# Substitutions in an antibody Fv directed at an ArnR1-like winged helix-turn-helix protein

The binder, an antibody Fv, covered a largely helical surface and its flanking loops on an ArnR1-like winged helix-turn-helix domain-containing protein from a Candidatus Verstraetearchaeota archaeon. All structures were computed, and each substitution's effect was judged from a prediction model's rating of the interface, not measured.

Target sequence: MPSEMKLTFMQKCIIKYLGQRIPKREEADKNPIPKGEVMEFTMKEMAKAKDTGIKGSAAGTARWPVMFESALKDLVKAGLVKEMKGFLSSKLTLTESGFQTYDQLIKEEQKQ

Starting design: VH: EVQLQQSGAELVKAGASVKLSCPASGLSPDVPGSHWVKQRPEQGLEWIGRISFETGVTKFDPKFQGKATITADTSSNTAYLQLSSLTSEDTAVYYCARSYFLFLMYWGQGTTLTVSS VL: DIQMTQSSSSFSVSLGDRVTITCKATEDIYILLAWYQQKPGSAPRLLISGAKFLQTGVPSRFSGSGSGKDYTLSITSLQTEDVATYYCQQSLSDPWTFGGGTKLEIK

Co-folded model of the target and the binder:
């Protein structure tokens, strides 16, 4: 409950997408997901939910990647997501705590 | 400074194939999505498709399936468009563009392709 | 596929005019819409992203608005350098699709 209440909508999207894309948790570090893929999915979901992070400006869409990086940095610092070196760019996976958070998010969505 | 320096104009016979190139400079290969856009003389823009440098995954407008092939070479930061079985309908300017996030932010100067009979 | 329609293919305009160009999608595209400017002989240039966010270096006389299926590009005081063709484009789903374009011509 408390950790869920502190996650932003964007952060919930990140965790949910990673949990969906990583079918074998014991191999989470072997099959990380390209960061760009997670970013694109997350921003489309935010647009559909009409939660753009607001504070819009002339540079508004240029801030979307910055908002994503900030949200991701907090998830990494919280020990929920791991950022790994990839072929061209970093890749993302869930930690053990990240998968636990994913399970909580899915369970709570099913009860709603 | 970001530059997409497309290859020069091509004059090619009907039935042949052509491969157009789009090397980029000043831009990291991890910028998602390299796109190709067609513009026939006095006509609008048509999205052909894209490739992810990161994954190699391509997406196409269905009307270019079988006509167009998009590839990328990450070491040279270059995207390619190959067009096969050329006809007069393929005579156009072809633009490459790099998306930043979900928008085509950086554009090449265009390559004019003329298909002769 | 999402189709994008710009109802006017061209406008005859005068310097200083307020010009409004419209673009309609066949489905809600959730402001995932861009406006491009193409001057004769040149590549397109991104003007507006996310329906309303001006790109760096775009004059403040340009503005974008809209939601759902209906979007507009406005120029409040037309200048000679604004003579161009303007395209909208959606990036919600593949294939990405452009509107047919709206060409501005000076009277």
């Amino acid at each position: 409950m408390p950790s869920e209440m502190k996650l932003t909508f964007m952060q919930k999207c990140i965790i949910k997408y990673l949990g969906q894309r990583i079918p074998k948790r014991e191999e989470a570090d072997k099959n990380p997901i390209p960061k760009g893929e997670v970013m694109e999915f997350t921003m489309k979901e935010m647009a559909k939910a009409k939660d753009t992070g607001i504070k819009g400006s002339a540079a508004g869409t240029a801030r979307w990647p910055v908002m994503f990086e900030s949200a991701l940095k907090d998830l990494v610092k919280a020990g929920l997501v791991k950022e790994m070196k990839g072929f061209l760019s970093s890749k993302l996976t869930l930690t053990e705590s990240g998968f636990q958070t994913y399970d909580q998010l899915i369970k709570e969505e099913q009860k709603q | 400074e970001v530059q997409l320096q497309q290859s020069g104009a091509e004059l090619v016979k009907a039935g042949a194939s052509v491969k157009l190139s789009c090397p980029a400079s000043g831009l990291s290969p991890d910028v998602p999505g390299s796109h190709w856009v067609k513009q026939r003389p006095e006509q609008g823009l048509e999205w052909i498709g894209r490739i992810s440098f990161e994954t190699g995954v391509t997406k196409f407008d269905p009307k270019f399936q079988g006509k167009a092939t998009i590839t990328a070479d990450t070491s040279s930061n270059t995207a390619y468009l190959q067009l096969s079985s050329l006809t007069s309908e393929d005579t156009a300017v072809y633009y490459c563009a790099r998306s930043y996030f979900l928008f085509l932010m950086y554009w090449g100067q265009g390559t004019t392709l003329t298909v002769s009979s | 596929d999402i189709q994008m329609t710009q109802s006017s293919s061209s406008f005859s305009v005068s310097l200083g005019d307020r010009v409004t160009i419209t673009c309609k999608a066949t489905e809600d595209i959730y402001i995932l819409l861009a406006w491009y400017q193409q001057k004769p002989g040149s590549a397109p240039r991104l003007l507006i992203s996310g329906a309303k966010f001006l790109q760096t270096g775009v004059p403040s006389r340009f503005s974008g608005s809209g939601s759902g299926k209906d979007y507009t590009l406005s120029i409040t005081s037309l200048q000679t350098e604004d003579v161009a063709t303007y395209y909208c484009q959606q990036s919600l789903s593949d294939p990405w699709t452009f509107g047919g374009g709206t060409k501005l011509e000076i009277k």

Numbering runs sequentially along each chain. Binder residues are labelled heavy or light, and all others belong to the target.

Initially, the heavy chain's CDR-H3 loop lay against the target helices around Met43 and Pro65, while CDR-H1 and CDR-H2 reached loop residues Pro34, Leu88 and Ser89. The light chain covered Lys44, Ala47, Lys48, Gly60 and Thr61. Each mutant was made from the working design, the best found up to that point.

## Light F53R

Light Phe53, in CDR-L2, rested against target Gly60 and Thr61. With arginine there, the modelled interface deteriorated sharply, and the starting design was retained. No reliable pose emerged, so contacts could not explain the result, although a positive charge may be unwelcome on this lysine-rich surface.

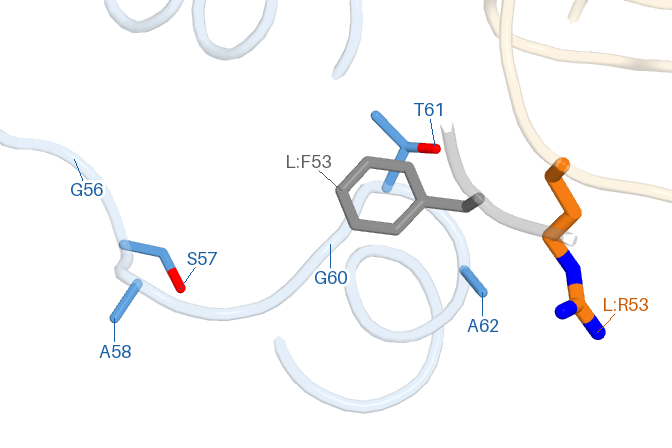
Light F53R near target Gly60 and Thr61, with the old side chain gray, the new one orange and target residues blue. The close-ups each come from a single predicted structure, whose polar contacts are dashed; some don't hold up in repeat predictions, and the text doesn't count them.

## Heavy E54D, T55M and F101A

In CDR-H2, heavy Glu54 touched Pro34 and hydrogen-bonded to Ser89, while heavy Thr55 grazed Pro34. In CDR-H3, heavy Phe101 contacted Met39, Met43 and Trp64. The mutant came out far ahead in the prediction and became the working design.

Heavy Asp54 made only glancing contacts, heavy Met55 lay against Pro34, and heavy Ala101 met Pro65. Heavy Arg50 gained a salt bridge to Glu40, and heavy Tyr100 gained packing against Ala62 and a hydrogen bond to its backbone. Removing the bulky ring may have let CDR-H3 settle, although no substitution was tested alone.

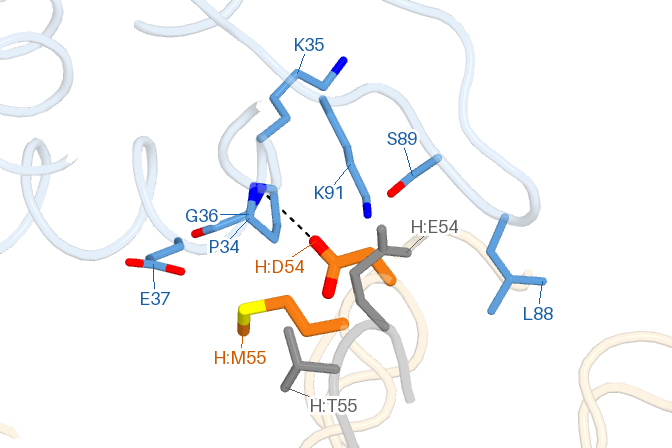
Heavy E54D and T55M near target Pro34, Leu88 and Ser89.

## Light L92W

Light Leu92, in CDR-L3, hydrogen-bonded through its backbone to Lys44. Tryptophan improved predicted binding and was carried forward. It kept that bond and added packing against Lys44 and Lys48, probably because a broad indole ring suits the hydrocarbon stems of lysines. The gain came despite loss of the salt bridge to Glu40.

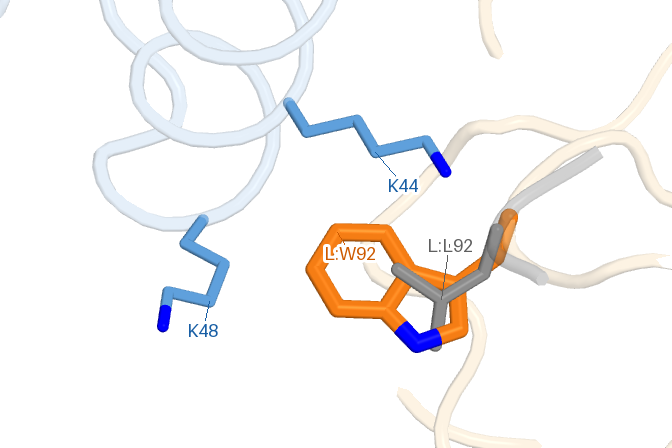
Light L92W beside target Lys44 and Lys48.

## Heavy M55S and A101V, light S49V

Heavy Met55 touched Pro34, heavy Ala101 touched Pro65, and the framework residue light Ser49 hydrogen-bonded to Thr61. This mutant was far inferior by the score and was discarded.

The pose shifted: heavy Ser55 lost steady contact, heavy Val101 faced Met39, Glu40 and Met43, and heavy Tyr100 left Ala62. Light Val49 touched Thr61 but had no hydroxyl for bonding. Both the missing hydroxyl and the added bulk in CDR-H3 may have contributed.

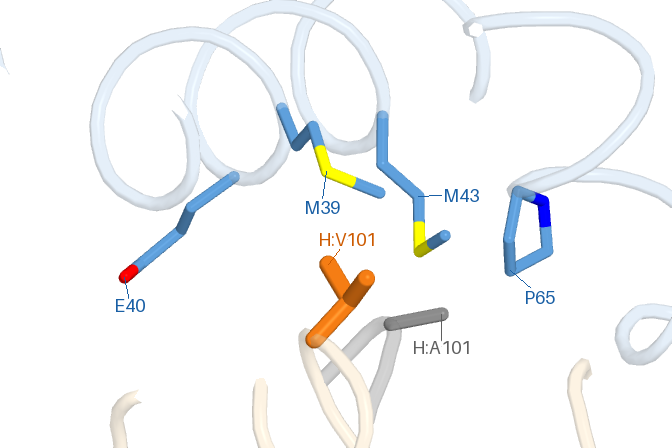
Heavy A101V near target Met39, Glu40, Met43 and Pro65, with the old binder laid onto the new pose.

## Heavy D54I, A101Q and F103H

Heavy Asp54 skimmed Gly36 and the Leu88 loop, heavy Ala101 met Pro65, and heavy Phe103 in CDR-H3 lay against Thr61. Predicted binding was greatly reduced, and the working design stood.

Heavy Ile54 reached Leu88, and heavy Gln101 contacted Met43 and Pro65. However, heavy His103 made no stable contact, and heavy Tyr100 lost Ala62 and Pro65. These CDR-H3 losses likely outweighed the new packing.

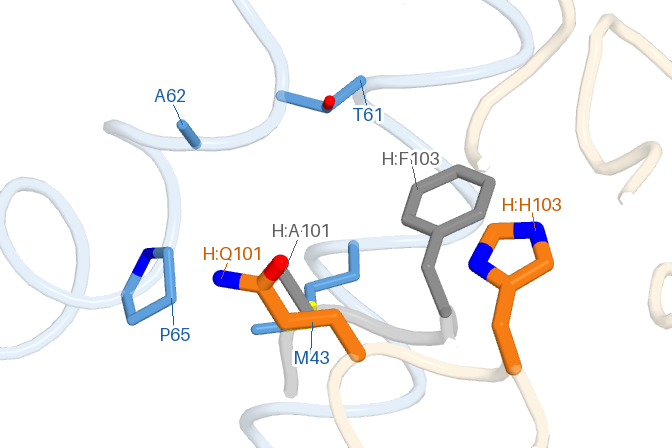
Heavy A101Q and F103H near target Met43, Thr61, Ala62 and Pro65.

## Heavy M55L and F103S, light I31L

Heavy Met55 contacted Pro34, heavy Phe103 contacted Thr61, and light Ile31 in CDR-L1 sat against Ala47 and Lys50. The mutant fell far behind in the prediction and was dropped.

Heavy Leu55 preserved the Pro34 contact, but heavy Ser103 disengaged and light Leu31 only brushed Lys50 and Asp51. The binder shifted and lost its bond to Ala62, plausibly because two nonpolar supports were weakened together.

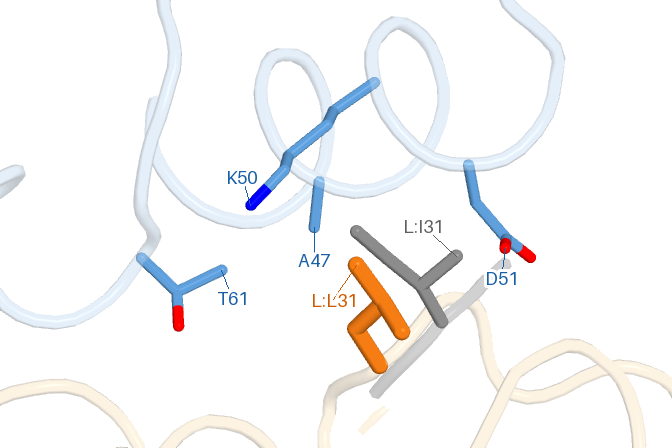
Light I31L near target Ala47, Lys50 and Asp51.

## Heavy D54V and Y100W, light F53T

Heavy Asp54 lay loosely by the Leu88 loop, heavy Tyr100 held Ala62 and Pro65, and light Phe53 covered Gly60 and Thr61. The modelled interface deteriorated, so none of the substitutions was kept.

Heavy Trp100 reproduced the tyrosine's contacts, including the hydrogen bond, and heavy Val54 engaged Gly36 and Ser89. Light Thr53 scarcely reached Gly60 and Thr61, making that lost packing a plausible cause.

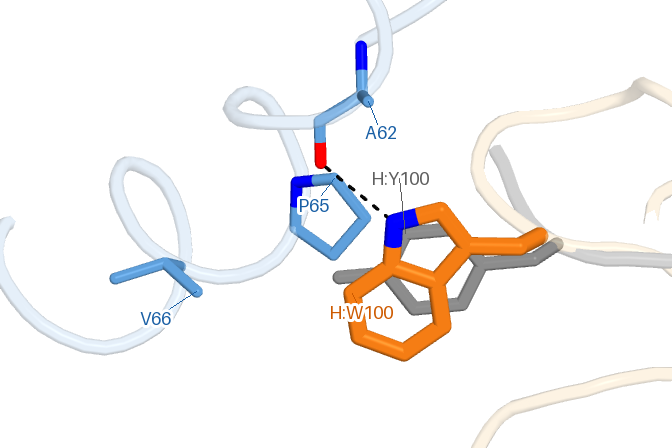
Heavy Y100W beside target Ala62, Pro65 and Val66.

## Heavy Y100F, light I31L and S49A

Heavy Tyr100 and light Ser49 hydrogen-bonded to Ala62 and Thr61, respectively, while light Ile31 touched Ala47 and Lys50. By the score, the mutant was markedly inferior, and it was set aside.

Heavy Phe100 kept only Pro65, light Ala49 grazed Thr61, and light Leu31 had no steady partner. Removing both hydroxyls eliminated their hydrogen bonds, a likely cost that could not be separated from the lost isoleucine packing.

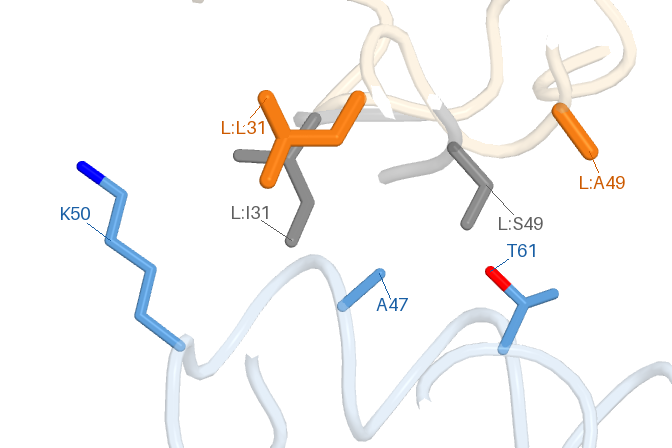
Light I31L and S49A near target Ala47, Lys50 and Thr61.

## Heavy F103W

Heavy Phe103 rested on Thr61. Enlarging it to tryptophan strongly reduced predicted binding, so phenylalanine stayed. The new ring still touched Thr61, but heavy Tyr100 lost its hold on Ala62 and light Leu32 left Trp64. The extra bulk apparently disturbed neighbouring contacts.

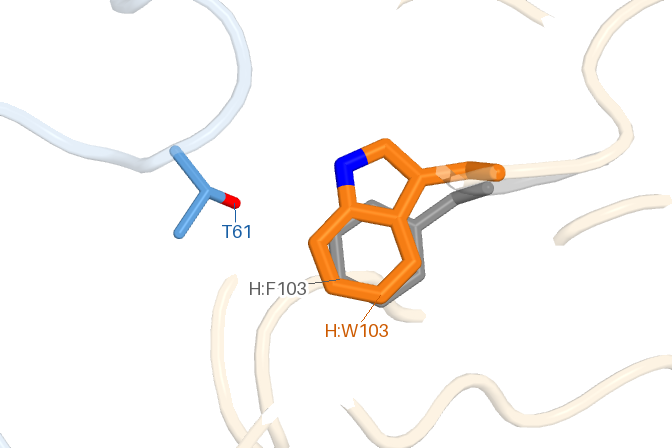
Heavy F103W beside target Thr61.

## Heavy D30V and M55T, light F53D

Heavy Asp30 in CDR-H1 grazed Leu88, heavy Met55 touched Pro34, and light Phe53 covered Gly60 and Thr61. The modelled interface improved, and this mutant became the working design.

Heavy Val30 settled against Leu88, and the restored heavy Thr55 maintained contact with Pro34. Light Asp53 stayed against Gly60 and hydrogen-bonded to the backbone and side chain of Thr61. Heavy Asp54 also gained bonds to the Leu88 and Ser89 backbone. Pairing valine with leucine, and a carboxylate with hydrogen-bond donors, may both have helped.

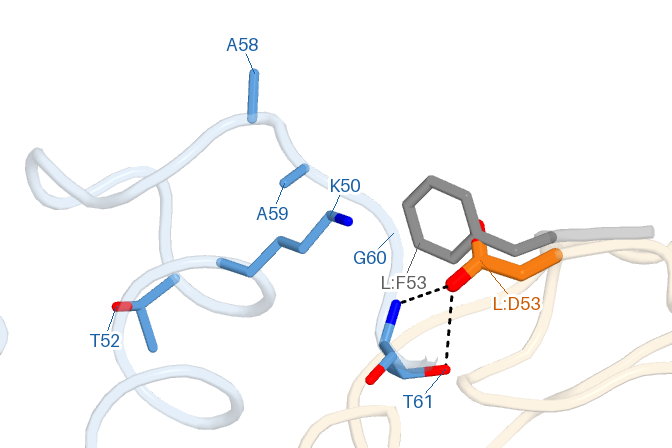
Light F53D near target Lys50, Gly60 and Thr61.

## Light L32N

Light Leu32, in CDR-L1, lay against Ala47. The asparagine mutant came out far behind in the prediction and was not retained. Light Asn32 only brushed Lys44 and Ala47, suggesting that a polar amide poorly replaced leucine against alanine's methyl group. Across the interface, heavy Asp54 traded its bonds to Leu88 and Ser89 for bonding to Gly36.

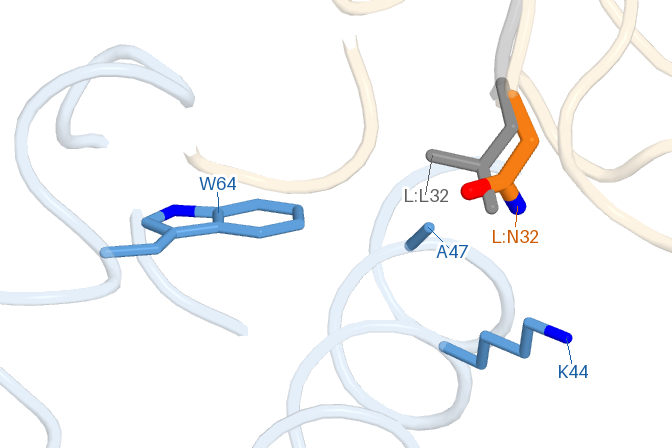
Light L32N near target Lys44, Ala47 and Trp64.

## Heavy Y100M, light Y30Q and S49Q

Heavy Tyr100 held Ala62 and Pro65, light Tyr30 in CDR-L1 lay across Lys48 and Asp51, and light Ser49 bonded to Thr61. Predicted binding was severely reduced, leaving the working design in place. The binder could not be placed reliably, so its new contacts were unknown. Losing both aromatic rings may have removed too much packing surface.

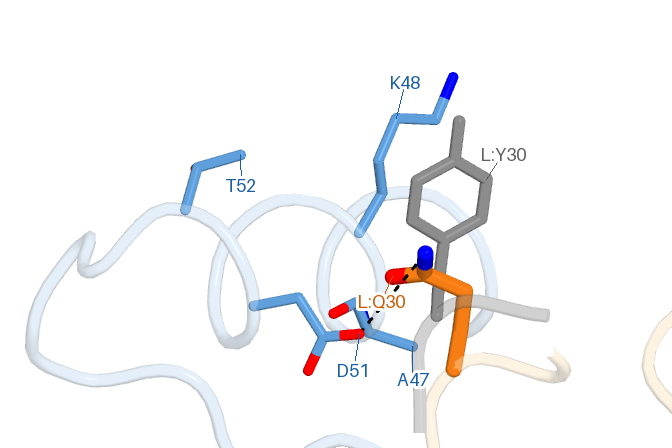
Light Y30Q near target Lys48 and Asp51.

## Heavy F53G

Heavy Phe53, in CDR-H2, made marginal contact with target Phe87 and Leu88. Predicted binding was essentially unchanged with glycine, which was not adopted. Heavy Gly53 still skimmed Leu88, while heavy Asp54 lost its bonds to that loop. Neither the ring nor those bonds therefore appeared essential.

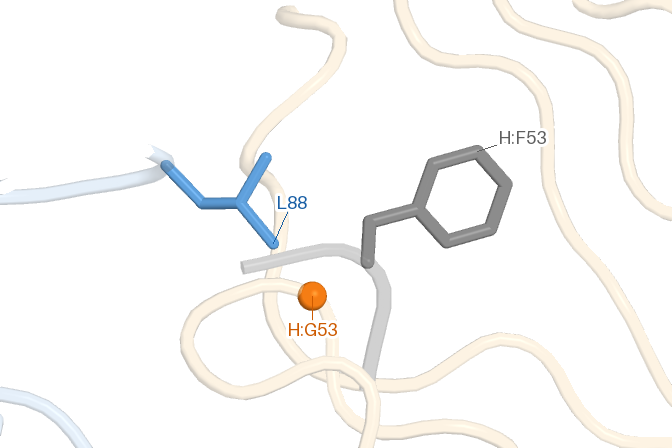
Heavy F53G beside target Leu88.

## Heavy Y100D and F103M, light S91T

Heavy Tyr100 engaged Ala62 and Pro65, heavy Phe103 touched Thr61, and light Ser91 in CDR-L3 grazed Lys44. The mutant proved inferior by the score and was rejected.

In a shifted pose, heavy Asp100 retained only Pro65, and neither heavy Met103 nor light Thr91 made steady contact. Heavy Leu102 gained Trp64 and Pro65, perhaps partly compensating for the missing rings.

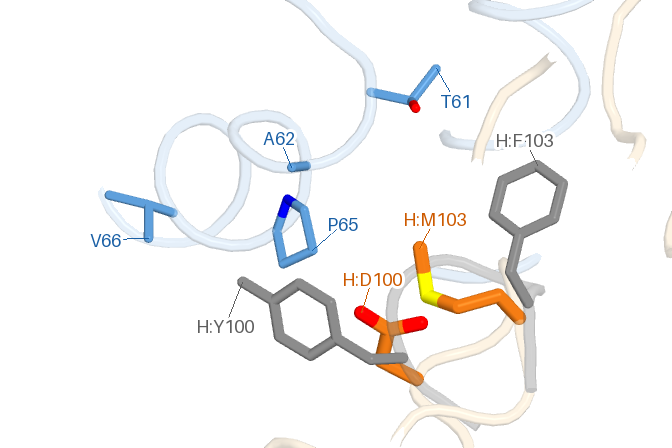
Heavy Y100D and F103M near target Thr61, Ala62 and Pro65.

## Heavy A101F, light D53F and W92K

Heavy Ala101 touched Pro65, light Asp53 bonded to Thr61, and light Trp92 lay against Lys44 and Lys48. The modelled interface deteriorated greatly, and the mutant was discarded.

No dependable pose was obtained. Both phenylalanines had been accommodated in the starting design, so repulsion between light Lys92 and the target lysines may have compounded the reversal of earlier gains.

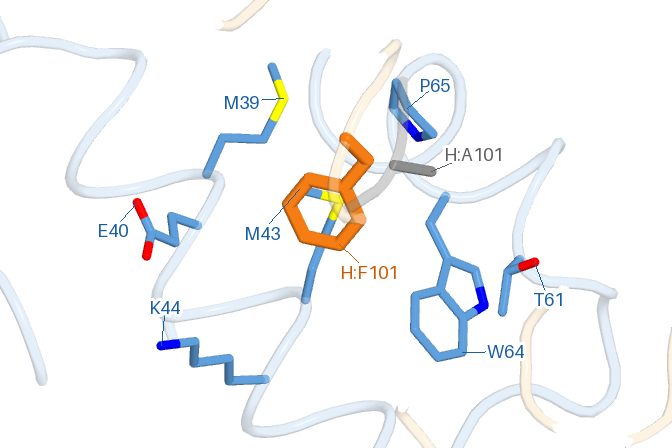
Heavy A101F near target Met43, Trp64 and Pro65, with the mutant laid onto the earlier design's pose.

## Light D53F, W92L and D94T

Light Asp53 bonded to Thr61, light Trp92 covered Lys44 and Lys48, and light Asp94 in CDR-L3 had no stable target contact. The mutant came out behind in the prediction and was not carried forward.

Light Phe53 touched Ala59, Gly60 and Thr61 without hydrogen bonds, light Leu92 kept only its backbone bond, and light Thr94 remained unengaged. The two reversions probably explained the decline, which the returning Glu40 salt bridge did not prevent.

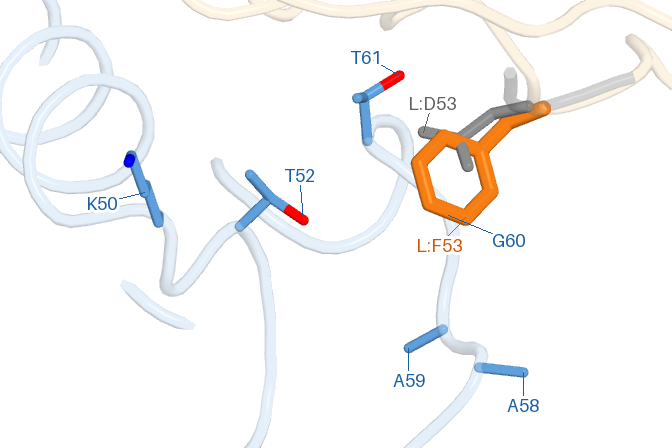
Light D53F near target Ala59, Gly60 and Thr61.

## Heavy F53W and D54S, light Y30N

Heavy Phe53 brushed Phe87 and Leu88, heavy Asp54 bonded to Leu88 and Ser89, and light Tyr30 contacted Lys48 and Asp51. Predicted binding was much reduced, and the working design was kept.

Heavy Trp53 and heavy Ser54 made only faint loop contacts, while light Asn30 retained Lys48 but lost Asp51. Because the loop bonds had seemed dispensable with heavy F53G, losing the tyrosine was a plausible cause, though it was not isolated.

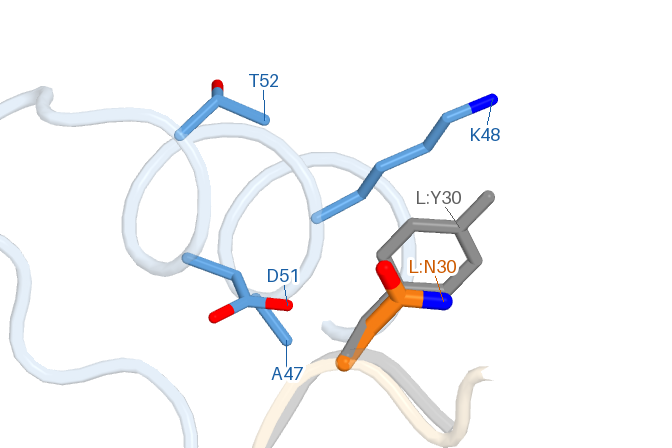
Light Y30N near target Lys48 and Asp51.

## The final design and the target's preferences

The best design combined heavy D30V, E54D and F101A with light F53D and L92W. Its interface was confidently modelled and far superior to the starting one by the score.

Final design: VH: EVQLQQSGAELVKAGASVKLSCPASGLSPVVPGSHWVKQRPEQGLEWIGRISFDTGVTKFDPKFQGKATITADTSSNTAYLQLSSLTSEDTAVYYCARSYALFLMYWGQGTTLTVSS VL: DIQMTQSSSSFSVSLGDRVTITCKATEDIYILLAWYQQKPGSAPRLLISGAKDLQTGVPSRFSGSGSGKDYTLSITSLQTEDVATYYCQQSWSDPWTFGGGTKLEIK

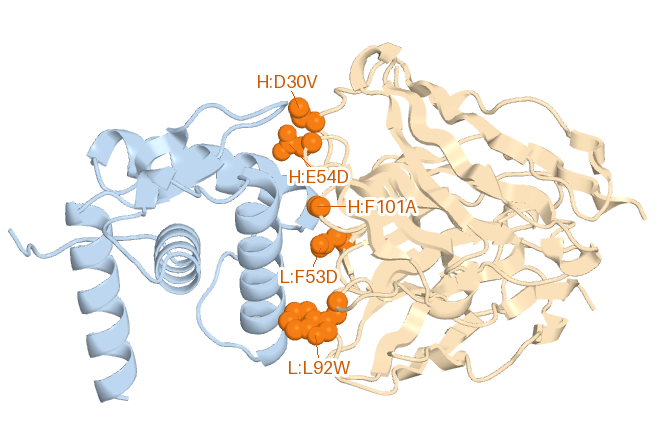
The final complex, with the target pale blue, the binder pale orange and side chains that differ from the start as orange spheres.

In CDR-H3, the predictions favored an aromatic hydrogen-bond donor at heavy 100 for Ala62 and Pro65, a small residue at heavy 101, and phenylalanine at heavy 103. Around Thr61, they favored short hydrogen-bonding side chains: serine at light 49 and aspartate at light 53. The helix from Lys44 to Asp51 was best matched by aromatic rings at light 30 and 92, with isoleucine at light 31 and leucine at light 32. Valine at heavy 30 and aspartate at heavy 54 suited the Leu88 loop. Most of these preferences rested on combined substitutions, and only light L92W was an isolated gain.

The clearest things to avoid, by prediction, were arginine at light 53, tryptophan at heavy 103 and asparagine at light 32. Combined mutants also argued against enlarging heavy 101, placing lysine at light 92, or removing the hydrogen bonds to Thr61 and Ala62.